# Designing a Minibinder for a DUF2620 Domain-Containing Protein

A tryptophan, followed by a serine and four glycines, marks this site on a DUF2620 domain-containing protein from the Terrabacteria group. Beside that loop lie an alanine-rich helix and another helix bearing methionine, arginine and lysine. The binder is a helical miniprotein of 69 residues.

Target sequence: MNETRSIRVVAAGVDAPTMARIAQDAGGGRVEAAALGDMQGARLVKKGQADYYIGTCWSGGGGALAAATAILGAKQVGIVGTPGMVVTEERVRTMVGEGRIAFGFAYEQTTTAIPLIIKEILAHRDAQEGRAGDR

Starting binder: SDDDEDEEEFDRLLKKNGKKFRKKIKKMNKKQLKKLKKDFKEIAKYAKENGADLEEVFILFLMDKLHFA

Co-folded model of the target and the binder:
């Protein structure tokens, strides 16, 4: 059985290079992450050239979530946290399981949100590979 | 001019969807407001091209830019 390719994550918004590093570190060698402009990153995901998009919001900086919504559509976007709503593993798992591919959270939540998003993305892939391997 | 049509669309969206944002926007200087409208114009182009809900995109954009929850 061939090894699966790395999951490709694009990070956009304020402090995107740090976000990409956090995502790649959380992936344990299974995630490739890159910092890109918000519209550039969303377009790569729409084209299938990246798998997931993470964006900081409530930052004064960007529009990362608005760009993802404009390009990918609202059904593909999940707000996993806001300044008034803590990020939870259950919410992230639900949104990943629903097939959402772009995730937004408050800038202050990057160290909490990103590892949870990556964990649930990897668990989702593992569950799909388990079903496929079983036939 | 072309700028007039863009300002009319932004102002219409703000009037309909953004009453809580108007006070912060009115406090912006001319350079800040021009940049805000320019940034939204670019996102709005993609929203229209992709059939996204322009009003939803507008609200998300302002929530981020103006730091509203």

All structures and binding outcomes here are computed, not measured. Each step edits the baseline, meaning the best binder so far, and is compared with it.

## Helices 2 and 3 and the turn between them

Q: Is the N50Y/A52I variant a stronger or weaker binder than the starting baseline?

A: Far weaker, by prediction. Binder N50, in helix 2, hydrogen-bonds to target K46 and the backbone of target A70, while binder A52 rests against that same alanine. The variant cannot be placed reliably. Crowding by the larger side chains is plausible, but neither edit can be singled out. The baseline stays.

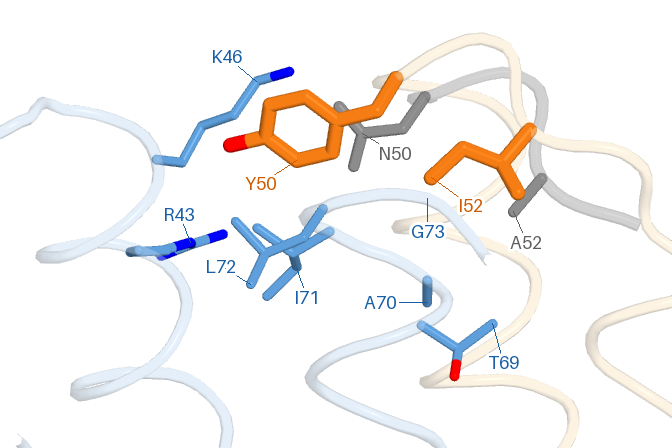
N50Y/A52I near target K46, A70 and I71, with old side chains in gray, new ones in orange and target residues in blue. These views use one predicted model apiece and draw its polar contacts as dashes; only those that persist from model to model count as bonds in the text.

Q: Can I order N50Q/F61A without worrying about losing binding?

A: No, predicted binding drops sharply. Glutamine keeps the amide of binder N50 but adds a carbon, perhaps overshooting its partners. Alanine removes a helix 3 ring that only grazes target A66. No dependable bound structure emerges to tell these effects apart, and both edits are dropped.

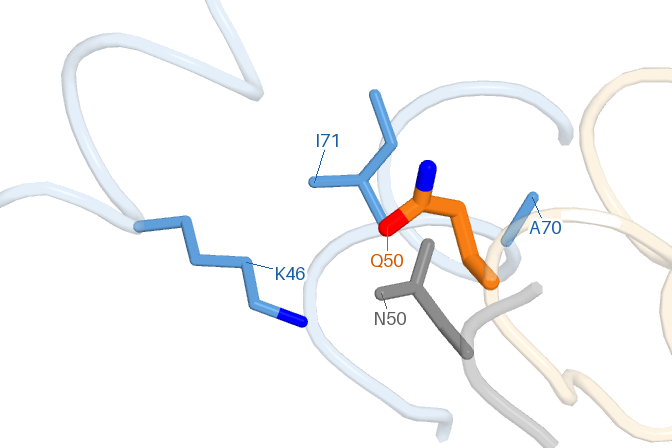
N50Q beside target K46, A70 and I71.

Q: How would binding shift if the binder took on V57R/L60F?

A: It is predicted to weaken greatly. In the baseline's helix 3, V57 lies against target T69 and A70, and L60 against target A66 and T69. A long charged chain and a rigid ring may fit poorly on these small residues, though the variant's position is too uncertain to say. Neither is kept.

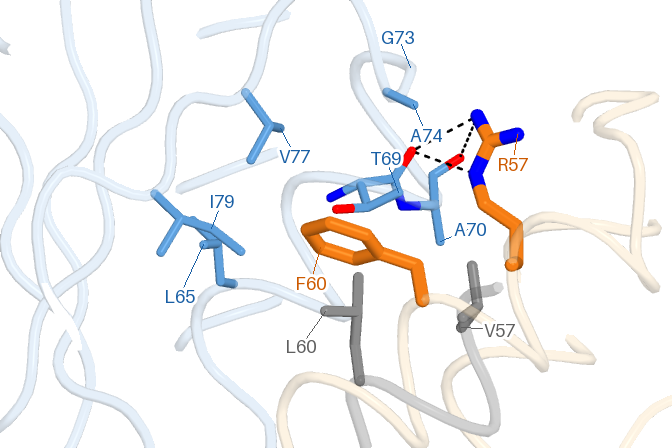
V57R/L60F facing target L65, T69, A70 and I79.

Q: If I43W/Y46M were adopted, would it be worth keeping?

A: No, computed binding declines. In binder helix 2, W43 retains isoleucine's contacts with target M39 and A66, adds G63 and A67, and hydrogen-bonds to the G63 backbone. Binder M46 keeps tyrosine's target partners, M39, R43 and I71, and adds A70. The extra contacts do not explain the decline: touching more need not mean fitting better.

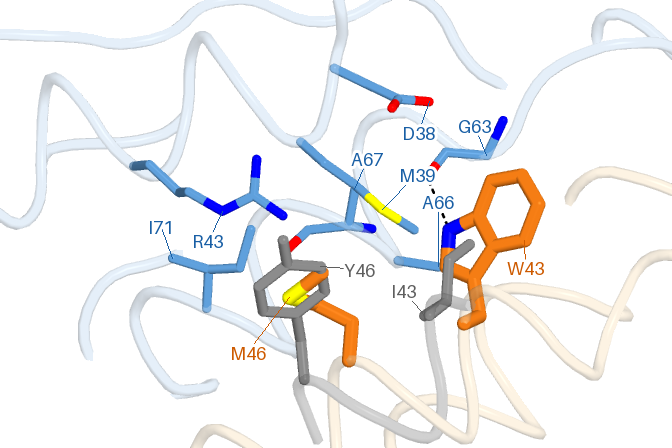
I43W/Y46M among target M39, R43, G63, A66 and A67.

## The binder's tail and the contacts around target M39

Q: Following I43M/H67N, how does the binder compare with the baseline?

A: It is predicted to bind comparably. Binder M43 still covers target M39 and A66 and also reaches A67. In the binder's tail, N67 moves histidine's packing and backbone hydrogen bond from target W58 to S59. These look like even exchanges, and the baseline is unchanged.

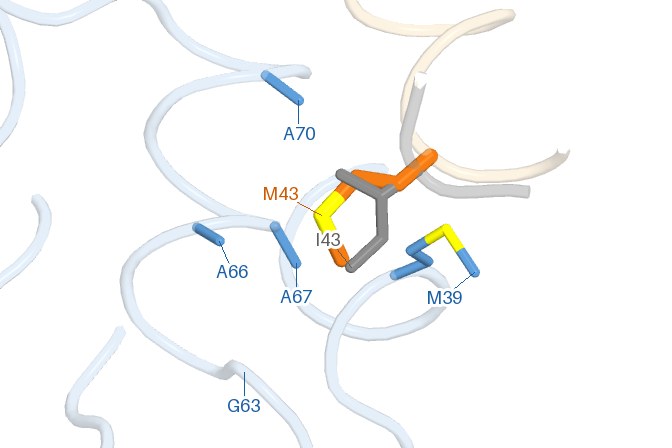
I43M beside target M39, A66 and A67.

Q: Suppose someone swapped in D64E/H67F. Would that be an upgrade?

A: No, a predicted downgrade. Binder D64, in helix 3, hydrogen-bonds to the target backbone at W58, S59, G60 and G63, and to the S59 side chain. The longer glutamate bonds to the backbone of target A64 instead and approaches target D38, another negative charge. Binder F67 loses histidine's hold on target W58. Either change could hurt, and the pair is set aside.

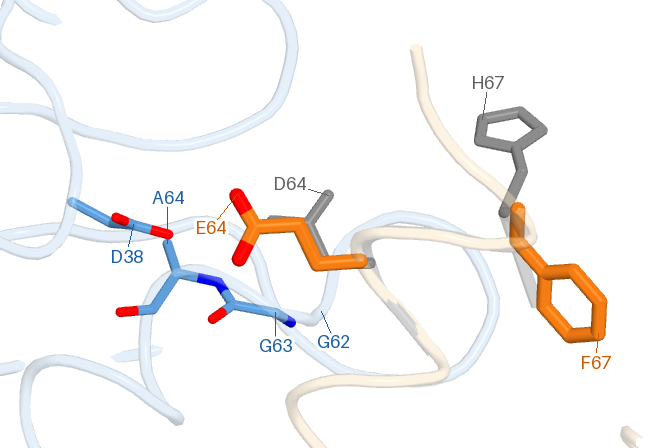
D64E/H67F near target D38, G63 and A64, with the old binder laid onto the new pose.

Q: Is the Y46E/M63K variant a stronger or weaker binder than the baseline?

A: Stronger, by prediction. Binder E46 keeps tyrosine's packing against target M39 and I71 and turns the contact with R43 into a salt bridge. In helix 3, binder K63 only brushes target W58, where methionine packed, and binder I43 loses target M39. Charge pairing is the likeliest benefit, though the edits are not tested separately. Both enter the baseline.

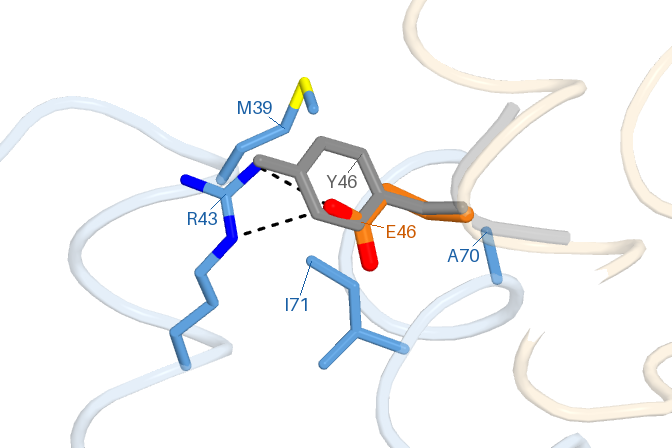
Y46E with target M39, R43 and I71.

Q: Can I order D11K/H67F and expect to keep binding?

A: Yes, predicted binding improves. Binder position 11, in helix 1, makes no lasting target contact with either charge. Binder H67, which in this baseline bonds to the backbone of target S59 and G60, becomes a phenylalanine that skims W58. These contacts do not explain the gain, but the result points toward D64E as the earlier problem. Both D11K and H67F carry forward.

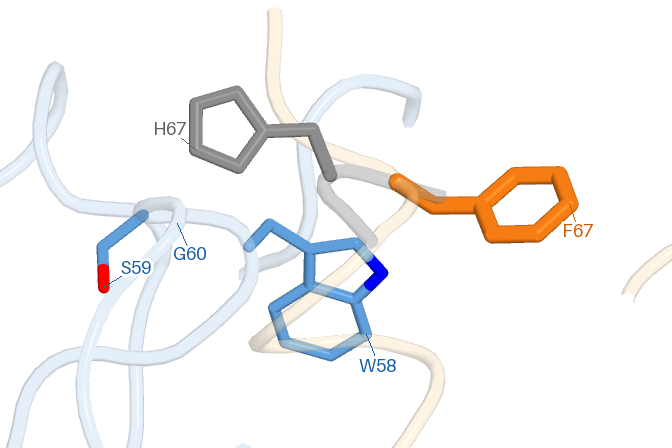
H67F beside target W58, S59 and G60.

## Along the target's alanine-rich helix and loop edge

Q: How would binding shift with N50W/F61A?

A: It is expected to weaken severely. Tryptophan probably cannot reproduce the bonds from binder N50 to target K46 and A70, and no trustworthy pose is found. Binder F61 only lightly meets target G62, G63 and A66, but its ring might support the binder's own fold, so the cause stays open. The baseline stands.

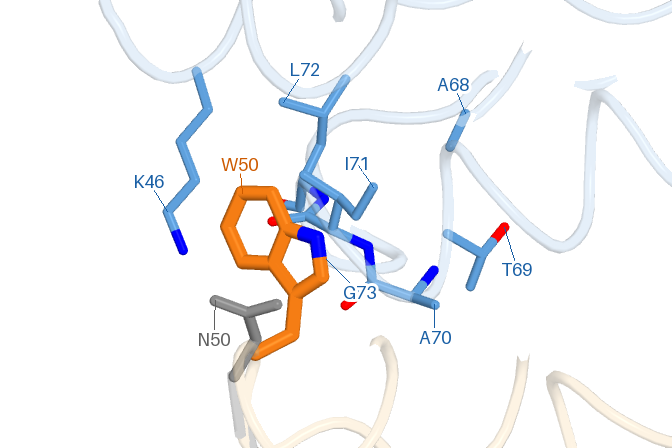
N50W near target K46, A70 and I71, with the variant laid onto the earlier design's pose.

Q: Would F61H/A69W be worth keeping for binding purposes?

A: No, modelled binding falls. Binder H61 retains only a faint touch on target A66. At the binder's tip, W69 loses alanine's slight contacts with target W58 and E108, and binder K65 also lets go of target G61. The pair may unsettle how the tail lies against the target loop.

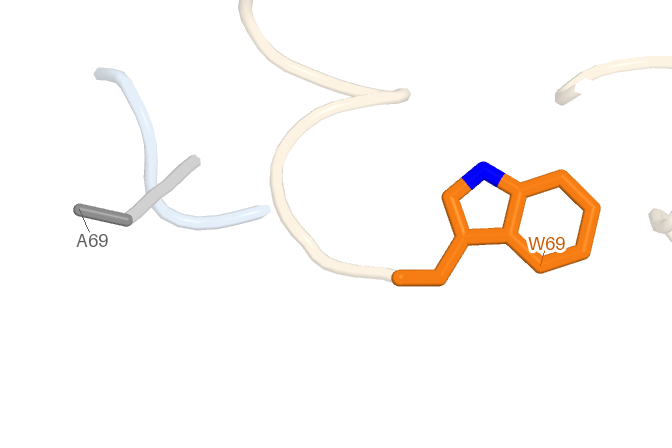
A69W, with the old binder laid onto the new pose and no target residue close enough to draw.

Q: Following I43V/L60M, how does the binder compare with the baseline?

A: It binds far worse in the prediction. Binder V43 keeps target A66 and regains M39, while binder M60 leaves target A66 and T69 for L65 and I79. Elsewhere, hydrogen bonds vanish from binder N50 to target A70 and from binder D64 to target S59. Conservative swaps may thus shift the whole interface. Neither is retained.

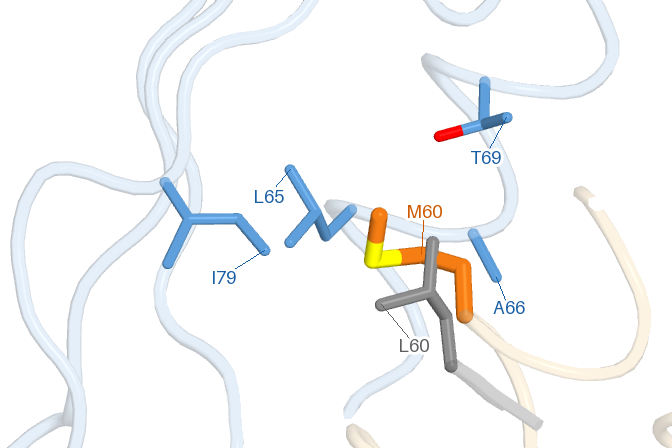
L60M among target L65, A66, T69 and I79.

Q: Suppose someone swapped in E42P/F67M. Would that be an upgrade?

A: Yes, a predicted upgrade. Binder P42, in helix 2, sits against target M39 as glutamate did. Binder M67 grazes target W58, like phenylalanine, and now S59 too. Such similar contacts leave the gain unexplained, although proline might alter the local helix shape. This pair joins the baseline.

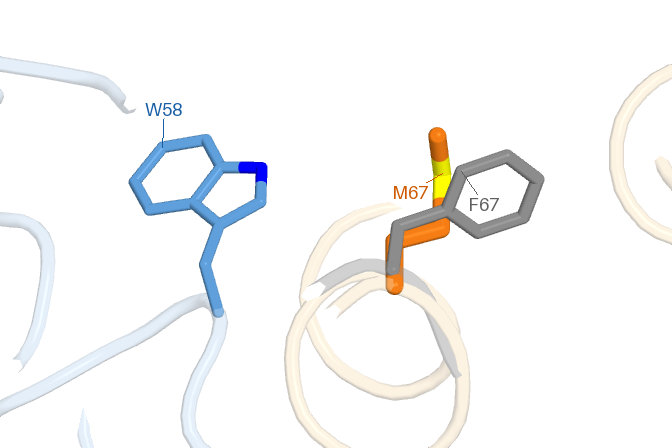
F67M beside target W58.

## Helix 3 and its flanking loops

Q: Is the V57T/D64E variant stronger or weaker than the baseline?

A: Much weaker, as computed. Binder T57 brings a hydroxyl to a largely nonpolar contact, keeping target T69 and A70 but losing A66. Binder E64 trades aspartate's loop bonds for the backbone of target A64, L65 and A66. Binder K63 and F68 lose packing with target W58 and G60, respectively. Glutamate again seems too long, and the baseline holds.

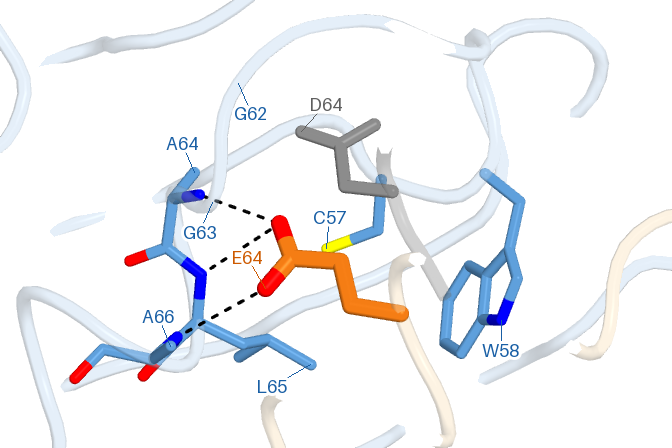
D64E with target C57, G63, A64, L65 and A66.

Q: Can I order A52L/E56D without giving up binding?

A: No, a large loss is predicted. Binder L52 reaches beyond target A70 to G73, while the shorter D56 in helix 3 loses a glancing contact with target A74. Farther off, binder D64 releases target G61 and binder F68 releases target S59. Bulk at the turn may lever the binder away, though E56D could contribute. Both are discarded.

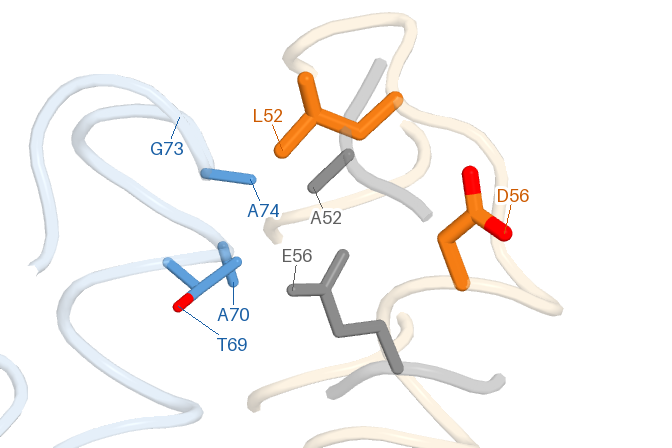
A52L/E56D near target A70, G73 and A74.

Q: How would binding shift if the binder took on N50Q/L60F?

A: It is predicted to fall steeply. Binder N50 bonds to target K46 and A70, and binder L60 nestles against target L65, A66 and T69. With both enlarged, no clear binding arrangement appears. Each edit has featured in another heavy loss, suggesting tight size limits without isolating either. The baseline remains.

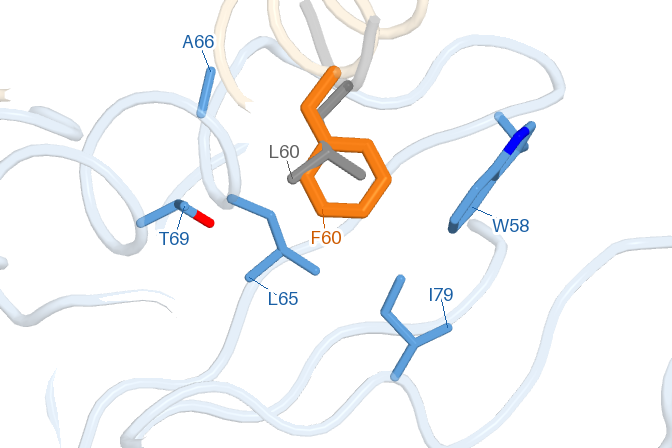
L60F facing target L65, A66, T69 and I79.

Q: If D64N/A69H were adopted, would it be worth keeping?

A: No, computed binding declines sharply. Binder N64 still bonds to the target loop at W58, G60 and G61 and adds G62, but loses S59 and G63. Binder H69 skims target P83 instead of W58 and E108, and binder K63 slips off target W58. Asparagine is about aspartate's size, so charge may matter: backbone NH groups readily cradle a carboxylate.

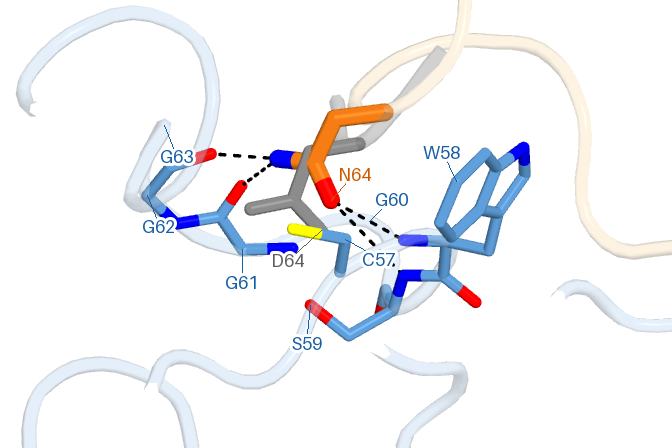
D64N against target residues C57 through G63.

Q: Following V57M/K65E, how does the binder compare with the baseline?

A: It is expected to bind far worse. Binder M57 keeps target T69 and A70 but loses A66. Binder E65 bonds to the backbone of target G62, which lysine only brushed. Meanwhile, binder A47 and A52 leave target A70, binder I43 gains target A67, and binder D64 moves a bond from target G61 to A64. The binder seems to reseat itself, and the pair is dropped.

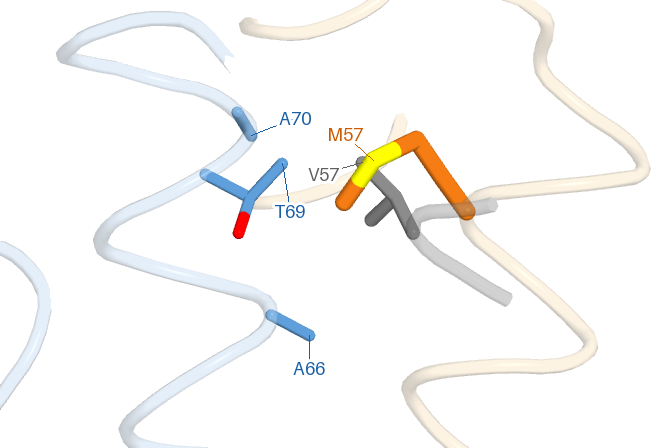
V57M beside target A66, T69 and A70.

Q: Suppose someone swapped in D64F/F68V. Would that be an upgrade?

A: No, a major predicted downgrade. Phenylalanine cannot make the side-chain hydrogen bonds of binder D64, and valine offers less surface than binder F68, which covers target W58, S59 and G60. With no convincing placement for the variant, this explanation rests on chemistry alone. Neither edit is adopted.

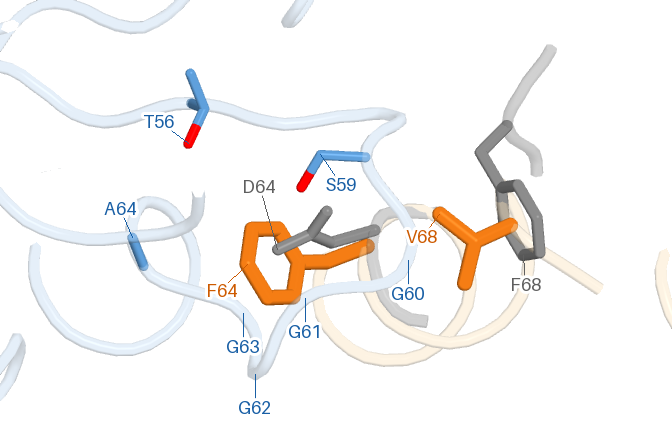
D64F/F68V near target S59 through A64, with the variant laid onto the earlier design's pose.

Q: Is the D64P/F68H variant a stronger or weaker binder than the baseline?

A: Far weaker, according to the prediction. Binder P64 touches target C57 and W58 but makes none of aspartate's hydrogen bonds. Binder H68 packs against target W58 and bonds to its backbone, giving up S59 and G60, while binder K63 loses that tryptophan. The new bond apparently cannot replace the lost network, so the baseline stays.

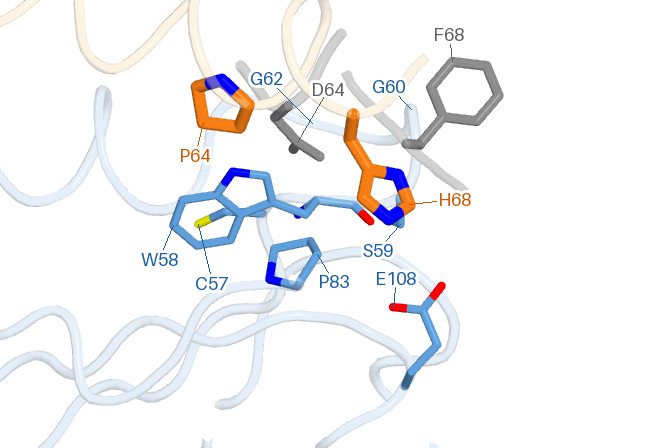
D64P/F68H with target C57, W58, S59 and G60.

## The whole interface

The best design carries D11K/E42P/Y46E/M63K/H67M and is predicted to bind far better than the start.

Final binder: SDDDEDEEEFKRLLKKNGKKFRKKIKKMNKKQLKKLKKDFKPIAKEAKENGADLEEVFILFLKDKLMFA

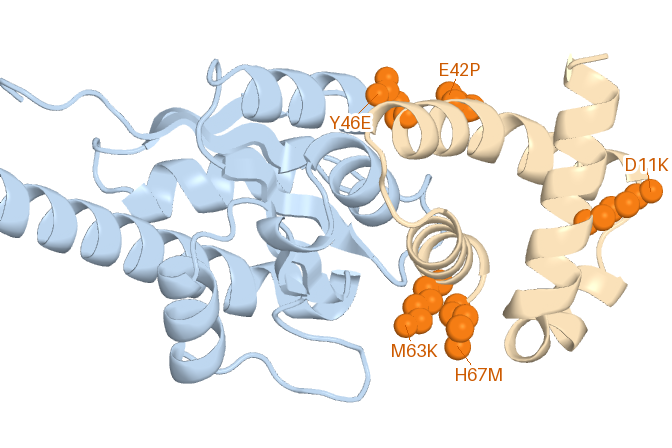
The final complex, with the target in pale blue, the binder in pale orange and side chains that differ from the start as orange spheres.

What does this target want from a binder? The predictions favor short polar side chains at opposite ends of the interface: binder D64 in the target's glycine-rich loop, and binder N50 between target K46 and the A70 backbone. Every variant replacing either fares worse, although each also carries another edit.

Between them, the predictions favor compact nonpolar residues, binder I43, A47, A52, V57 and L60, against the target's alanine-rich helix, with methionine apparently tolerated at 43. The favored design also pairs binder E46 with target R43, keeps binder F61 beside the loop and lays binder F68 across target W58 to G60. Binder position 67 accepts varied side chains.

The predictions argue against extra bulk at binder positions 50, 52, 57 and 60, and against lengthening or neutralizing D64. Even conservative edits there call for a check on the hydrogen bonds at both ends of the interface.